# A minibinder against SixA, mutation by mutation

We began with a 70-residue minibinder, modelled lying along a strand of its target, the phosphohistidine phosphatase SixA from a Chloroflexota bacterium.

Target sequence: MRSREVRVMQIYIIRHGKALDHHDPRATSDAMRWLVDEGRDEVTTMATLLARLGVRPDLVLSSPLVRARETAEIIADALGVAVGVTLSDQLAPDGSPAGVLDEILSHGRPRHVVIAGHMPGVSQFGGYLIHHDPDAGFGFQTGAVARIELPDDALLPGTGRLRWMIPPSVATRLLTE

Starting binder: MTEEEKEKLREYFKSQGINAENLDPSDLTLQFKSPDVIKINGKAIDMKELKEKQPKVYEILMKLIEEMMQ

Predicted starting complex, target first:
Amino acid sequence: MRSREVRVMQIYIIRHGKALDHHDPRATSDAMRWLVDEGRDEVTTMATLLARLGVRPDLVLSSPLVRARETAEIIADALGVAVGVTLSDQLAPDGSPAGVLDEILSHGRPRHVVIAGHMPGVSQFGGYLIHHDPDAGFGFQTGAVARIELPDDALLPGTGRLRWMIPPSVATRLLTE
Amino acid sequence: MTEEEKEKLREYFKSQGINAENLDPSDLTLQFKSPDVIKINGKAIDMKELKEKQPKVYEILMKLIEEMMQ
Repeated sequence: MRSREVRVMQIYIIRHGKALDHHDPRATSDAMRWLVDEGRDEVTTMATLLARLGVRPDLVLSSPLVRARETAEIIADALGVAVGVTLSDQLAPDGSPAGVLDEILSHGRPRHVVIAGHMPGVSQFGGYLIHHDPDAGFGFQTGAVARIELPDDALLPGTGRLRWMIPPSVATRLLTE
Repeated sequence: MTEEEKEKLREYFKSQGINAENLDPSDLTLQFKSPDVIKINGKAIDMKELKEKQPKVYEILMKLIEEMMQ
């Protein structure tokens, strides 16, 4: 007779912080649009909150686009993730929710995962995990984080449960008295 | 939370249409829409209004929110 130990995978989905406007000529391509100071502040505040909540990721995945990578790097640095950020094309705008999940699972079934991406992809991934329907996602402000749990022996789309979602302005409020 | 505090929060949730009779943090979903508006199990609560009109319930709800975030 087999019994399985109860385990839950925690997935923290973050939309990159505010970046250069897409019309700003300083970026030579969309992929190169970097975080503006406000965006870096948003993400730093969120990273501080996550650290206070005791979040210790086993894996930090990011879109290769600069604004997402910079977001993930701020998070990984604040949370002490020694291996740093792993880039995933599945989190880029033309990636897929199924591709993101498959890549997460290819890393030995990590227990605490941060992923950094873009709208609409982060919304689609949320909808995929919770409802098995990318169109059933929810909106993300820049720098917002959603925490989704996947049950230990399922790790399948449609089995996820949204625990909480916090935008940066609320993180600021929670960090001050 | 004391049982008295739980009862006050249950009464408030019932008045708002929030289905959370157990008050078990693991059964609740928390979404922050803004610094002043949260959703618990999909139902919006105006936190600024709650703090002004029912400050004791506000304090109790904040205890629950902190438990939900763990």

Every structure and binding verdict here came from computation, and none was measured.

At the centre, binder Leu30 and Phe32 paired backbone to backbone with the target strand carrying Arg163 and Met165. The preceding binder loop hydrogen-bonded to target Arg161, Leu162 and Arg163, while binder Pro35 and Asp36 met a target helix, the aspartate forming a salt bridge with Arg173. The binder's last helix ended beside target Trp164.

## 1. Met69Ile

In that helix, binder Met69 rested against target Leu53 and Leu174, its backbone hydrogen-bonded to Arg147 and Trp164. Relative to the starting design, Met69Ile made the predicted interaction stronger, and this variant became the baseline.

Isoleucine kept those hydrogen bonds and the Leu53 contact, but traded target Leu174 for packing against Trp164 and Ile166. Its compact, branched side chain probably fitted this hydrophobic patch more snugly.

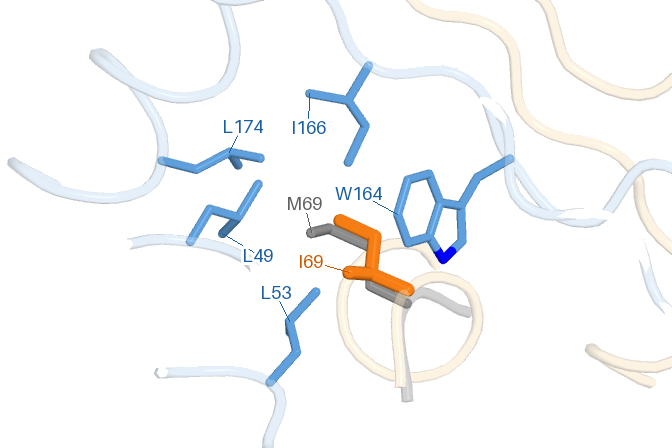
Met69Ile, with the old side chain gray, the new one orange, and target Leu49, Leu53, Trp164, Ile166 and Leu174 blue. Only one of the repeated predictions is pictured each time, with dashes for its possible hydrogen bonds; the text follows the consensus of the predictions, so the two can differ.

## 2. Met68Val

Next door, binder Met68 only grazed target Arg147, Arg163 and Trp164. On this prediction, Met68Val would make binding far stronger, and it joined the baseline.

Valine grazed the same residues, while binder Phe32 lost its packing with target Pro167, and binder Pro35 with target Val170. The contacts did not explain the gain.

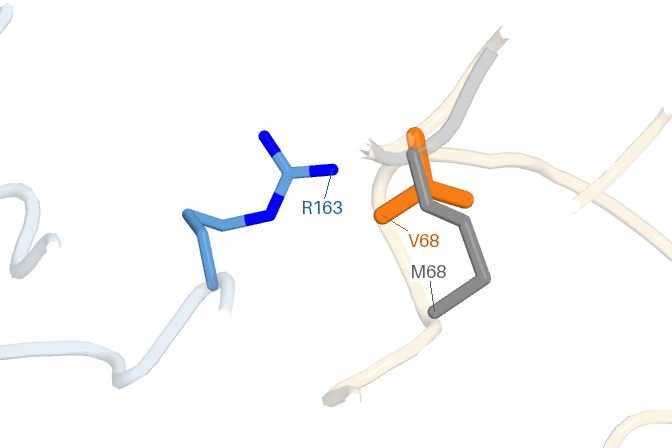
Met68Val beside target Arg163.

## 3. Leu28Val + Leu30Phe

Binder Leu28 by now only brushed target Arg161, Leu162 and Arg163, whereas Leu30, in the paired strand, leaned on target Trp164. Predicted affinity for the Leu28Val + Leu30Phe variant went down, so the baseline stood.

Val28 made a backbone hydrogen bond to target Arg163. Phe30 kept the strand pairing but lost the packing against Trp164. The ring may have been too bulky there, though neither mutation was tested alone.

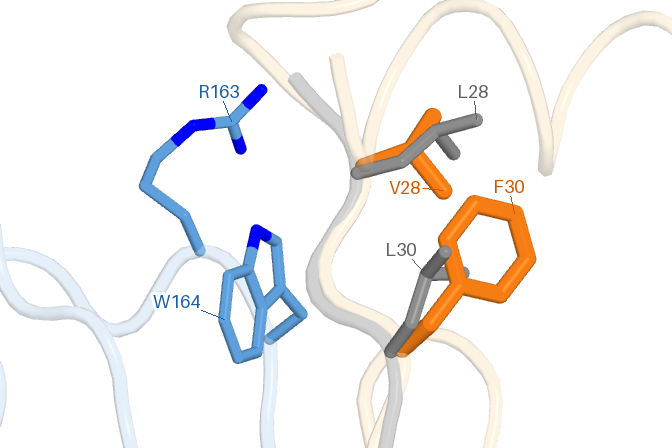
Leu28Val + Leu30Phe with target Arg163 and Trp164.

## 4. Ser26Asp

Binder Ser26, in the loop, hydrogen-bonded through its backbone to target Arg161. Where Ser26Asp was made, modelled affinity was preserved, and the baseline kept serine.

Aspartate retained that bond and added a salt bridge to target Arg4. Such a pair may gain little when water already solvates both charges well.

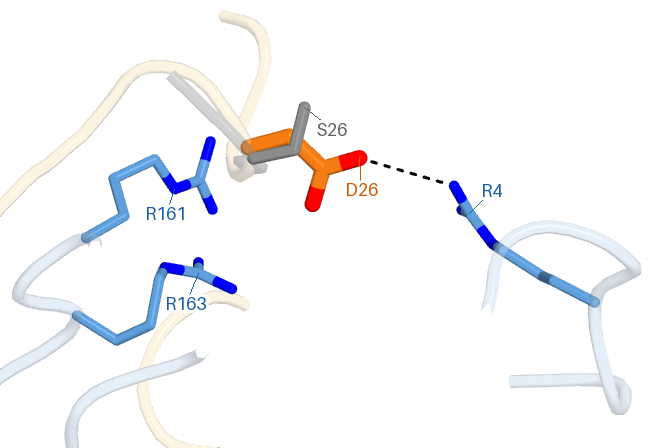
Ser26Asp with target Arg4, Arg161 and Arg163.

## 5. Asp27Tyr + Ser34Val

Binder Asp27 had only glancing contact with target Arg161, as did binder Ser34 with target Val170. Together, Asp27Tyr + Ser34Val severely compromised predicted affinity, and both were dropped.

Tyr27 stayed at the margin, Val34 settled against target Pro167, and binder Pro35 lost its packing with target Ser169. Valine may have disturbed the adjoining loop, or removing a negative charge near Arg161 may have hurt; this variant could not separate the two.

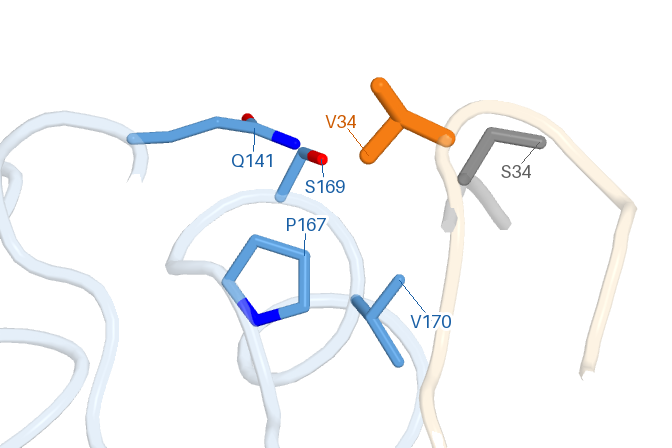
Ser34Val with target Gln141, Pro167, Ser169 and Val170.

## 6. Leu28Tyr + Met47Leu

Binder Leu28 still skimmed the target strand, and Met47, in the binder's second helix, had no lasting target contact. The computed effect of Leu28Tyr + Met47Leu on binding was positive, and both entered the baseline.

Tyr28 made a backbone hydrogen bond to target Arg163, Leu47 remained off the interface, and binder Pro35 regained its packing against target Val170. Recall that Val28 had made the same bond in a variant that fared worse. A subtle settling of the binder was plausible, but neither mutation could take the credit alone.

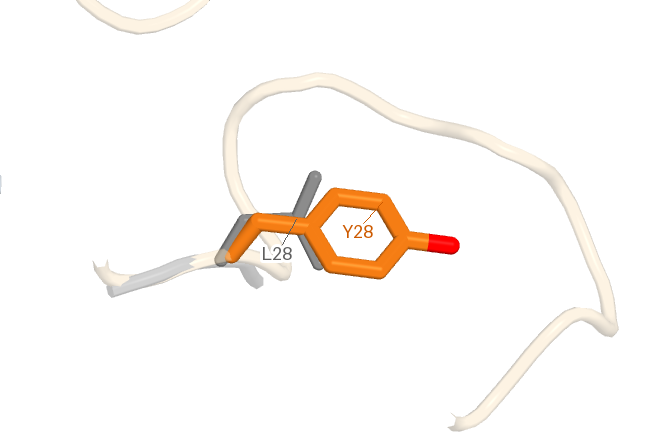
Leu28Tyr, with no target residue near enough to draw.

## 7. Gln31Val

In the binder's paired strand, Gln31 lay against target Leu162. Relative to the baseline, Gln31Val made the predicted interaction neither stronger nor weaker, and it was not kept.

Valine only brushed target Leu162 and Met165, and binder Leu30 lost its packing with target Trp164. Perhaps valine's preference for strands offset the lost contact.

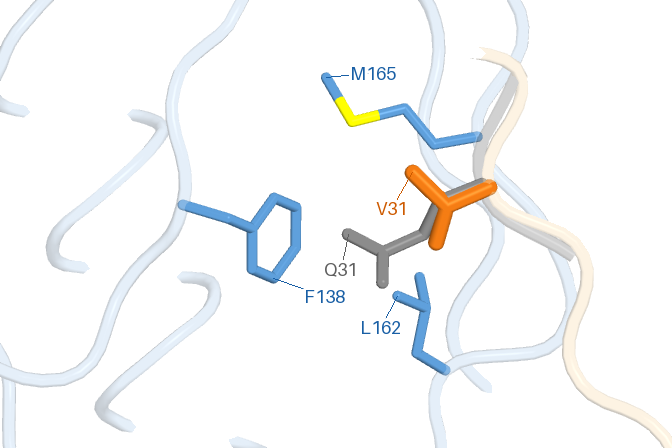
Gln31Val with target Phe138, Leu162 and Met165.

## 8. Glu66Leu

Binder Glu66, in the last helix, made no consistent contact with the target. On this prediction, Glu66Leu would leave binding no different, so glutamate stayed.

Leucine just reached target Leu174, probably burying too little hydrophobic surface to matter.

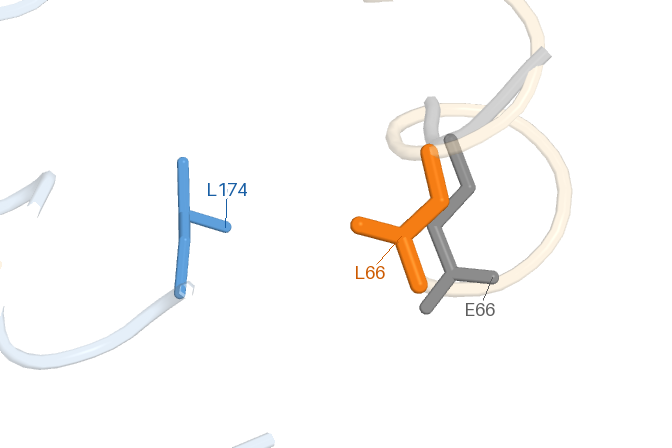
Glu66Leu beside target Leu174.

## 9. Leu30Met + Phe32Pro

Binder Leu30 and Phe32 supplied the strand pairing, with the leucine against target Trp164 and the phenylalanine against target Ile166 and Val170. Predicted affinity for the Leu30Met + Phe32Pro variant fell sharply, and it was discarded.

The binder shifted on the target. Met30 paired only with target Met165 and leaned on Ile166, while Pro32 touched target Met165 and Pro167 without pairing. Binder Pro25 and Thr29 lost their hydrogen bonds, and binder Lys51 came near the like-charged target Arg173. Proline has no backbone amide hydrogen to donate, so it plausibly broke the pairing, although methionine may have contributed.

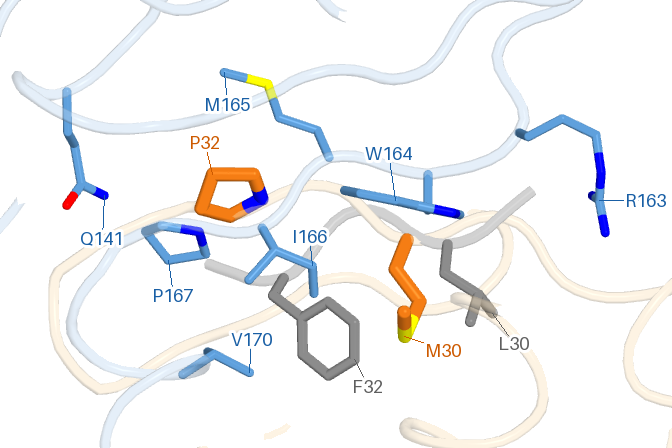
Leu30Met + Phe32Pro with target Gln141, Arg163 through Pro167, and Val170.

## 10. Asn19Pro

Binder Asn19 sat in a loop with no stable hold on the target. Where Asn19Pro was made, expected affinity held level, and the baseline was unchanged.

Proline made no lasting contact either. Here, outside the paired strand, its rigid backbone seemed to be tolerated.

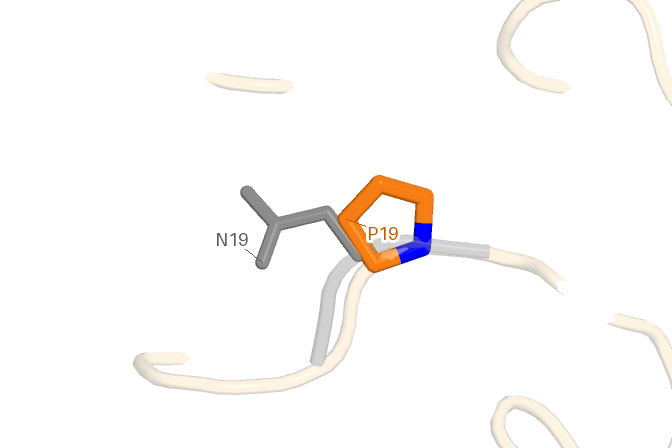
Asn19Pro, with no target residue within drawing range.

## 11. Ser34Asn

Binder Ser34 lightly touched target Val170. The Ser34Asn mutation spared predicted affinity without improving it, and was left behind.

Asparagine skimmed target Ser169 and Val170. One small polar side chain apparently served as well as another at this rim.

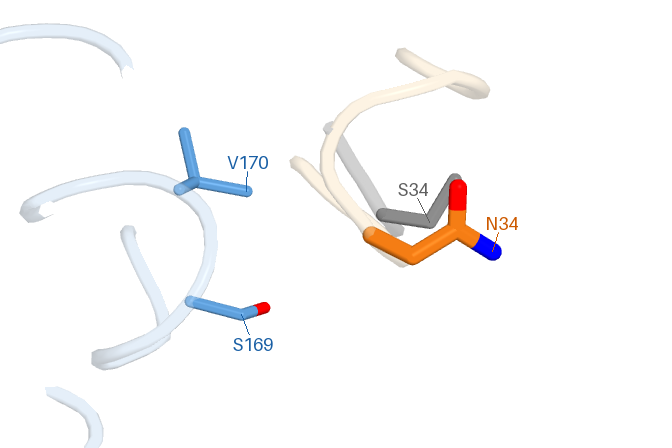
Ser34Asn with target Ser169 and Val170.

## 12. Lys33Met + Ile69Thr

Binder Lys33 scarcely reached target Gln141, while binder Ile69 nestled among target Leu53, Trp164 and Ile166. The modelled effect of Lys33Met + Ile69Thr on binding was negative, and neither was retained.

Met33 remained just as peripheral. Thr69 held on to target Trp164 but lost the packing with Leu53 and Ile166 and the backbone bond to Arg147. A smaller, polar residue in that hydrophobic patch was the likelier cause, though it was not isolated.

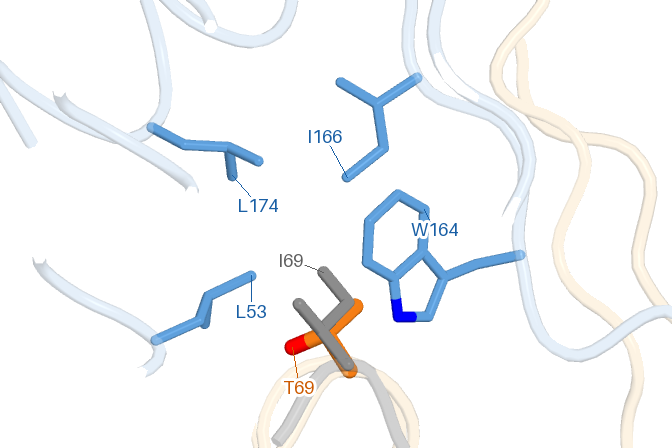
Ile69Thr with target Leu53, Trp164, Ile166 and Leu174.

## 13. Phe13Leu

Phe13, in the binder's first helix, had no persistent target contact. Relative to the baseline, Phe13Leu left the computed interaction about as strong, and phenylalanine stayed.

Leucine also sat outside the interface, presumably serving as an adequate hydrophobic substitute.

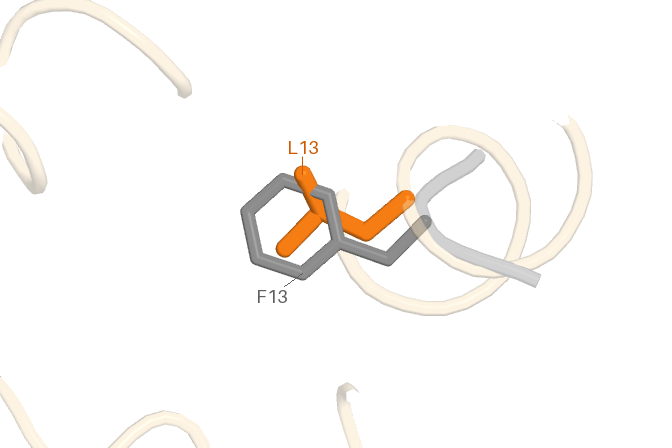
Phe13Leu, with no target residue close enough to show.

## 14. Ala44Lys

Ala44, in the binder's third strand, did not steadily engage the target. On this prediction, Ala44Lys would make no real difference to binding, and it was not adopted.

Lysine found no regular partner on the target, which probably explained why its charge mattered so little.

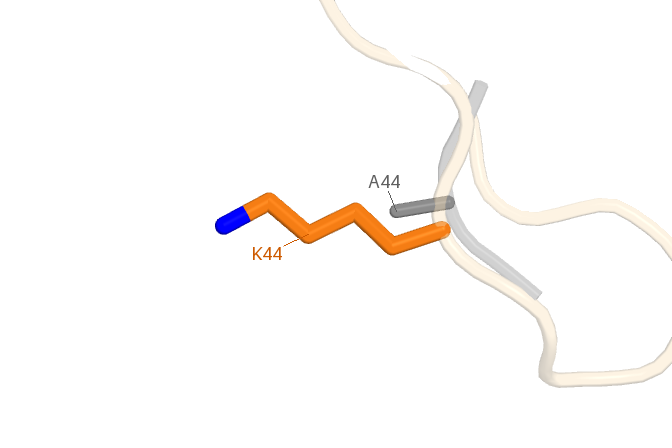
Ala44Lys, too far from the target for any of its residues to be drawn.

## 15. Gln16Lys

Binder Gln16, in the first helix, also lay off the interface. Predicted affinity for the Gln16Lys variant stayed about the same, and the baseline held.

Lysine formed no lasting target contact, so the interface likely felt little of the change.

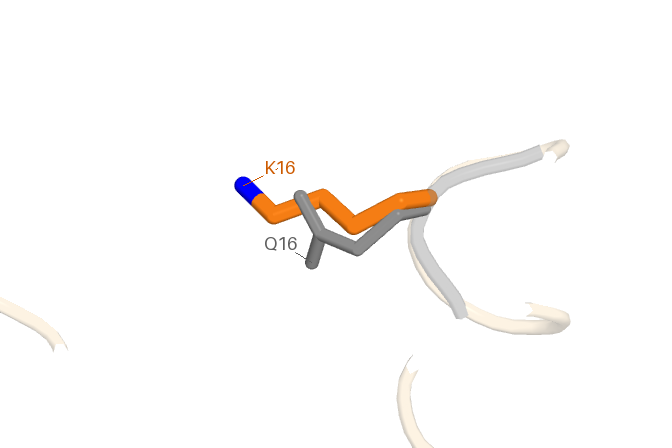
Gln16Lys, with no target residue near enough to appear.

## What this target wants from a binder

The best design carried Leu28Tyr + Met47Leu + Met68Val + Met69Ile. Its predicted binding was far better than the starting design's, and its interface was modelled with confidence.

Final binder: MTEEEKEKLREYFKSQGINAENLDPSDYTLQFKSPDVIKINGKAIDLKELKEKQPKVYEILMKLIEEVIQ

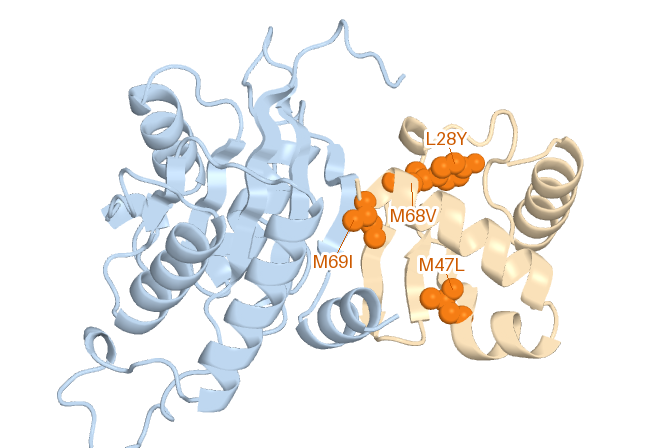
The final complex, with the target pale blue, the binder pale orange, and side chains that differ from the start as orange spheres.

So what did the predictions favor? First came a binder strand paired with target Arg163 and Met165, with leucine at binder position 30 against target Trp164 and phenylalanine at 32 against target Ile166 and Val170. On one flank, the backbones of binder Pro25, Ser26 and Tyr28 bonded to target Arg161 or Arg163, while binder Thr29 and Gln31 covered target Leu162. On the other, binder Pro35 and the acidic Asp36 met the target helix around Arg173.

The predictions also favored a branched hydrophobic residue, isoleucine, at binder position 69, among target Leu53, Trp164 and Ile166. They preferred valine at 68, and Tyr28 together with Leu47, for reasons the contacts left unclear.

They disfavored the paired mutations that put proline or a larger ring into the binder's pairing positions, made position 69 polar, or replaced Asp27 and Ser34 with more hydrophobic residues. An extra salt bridge at the rim, or a single mutation away from the interface, brought no predicted gain.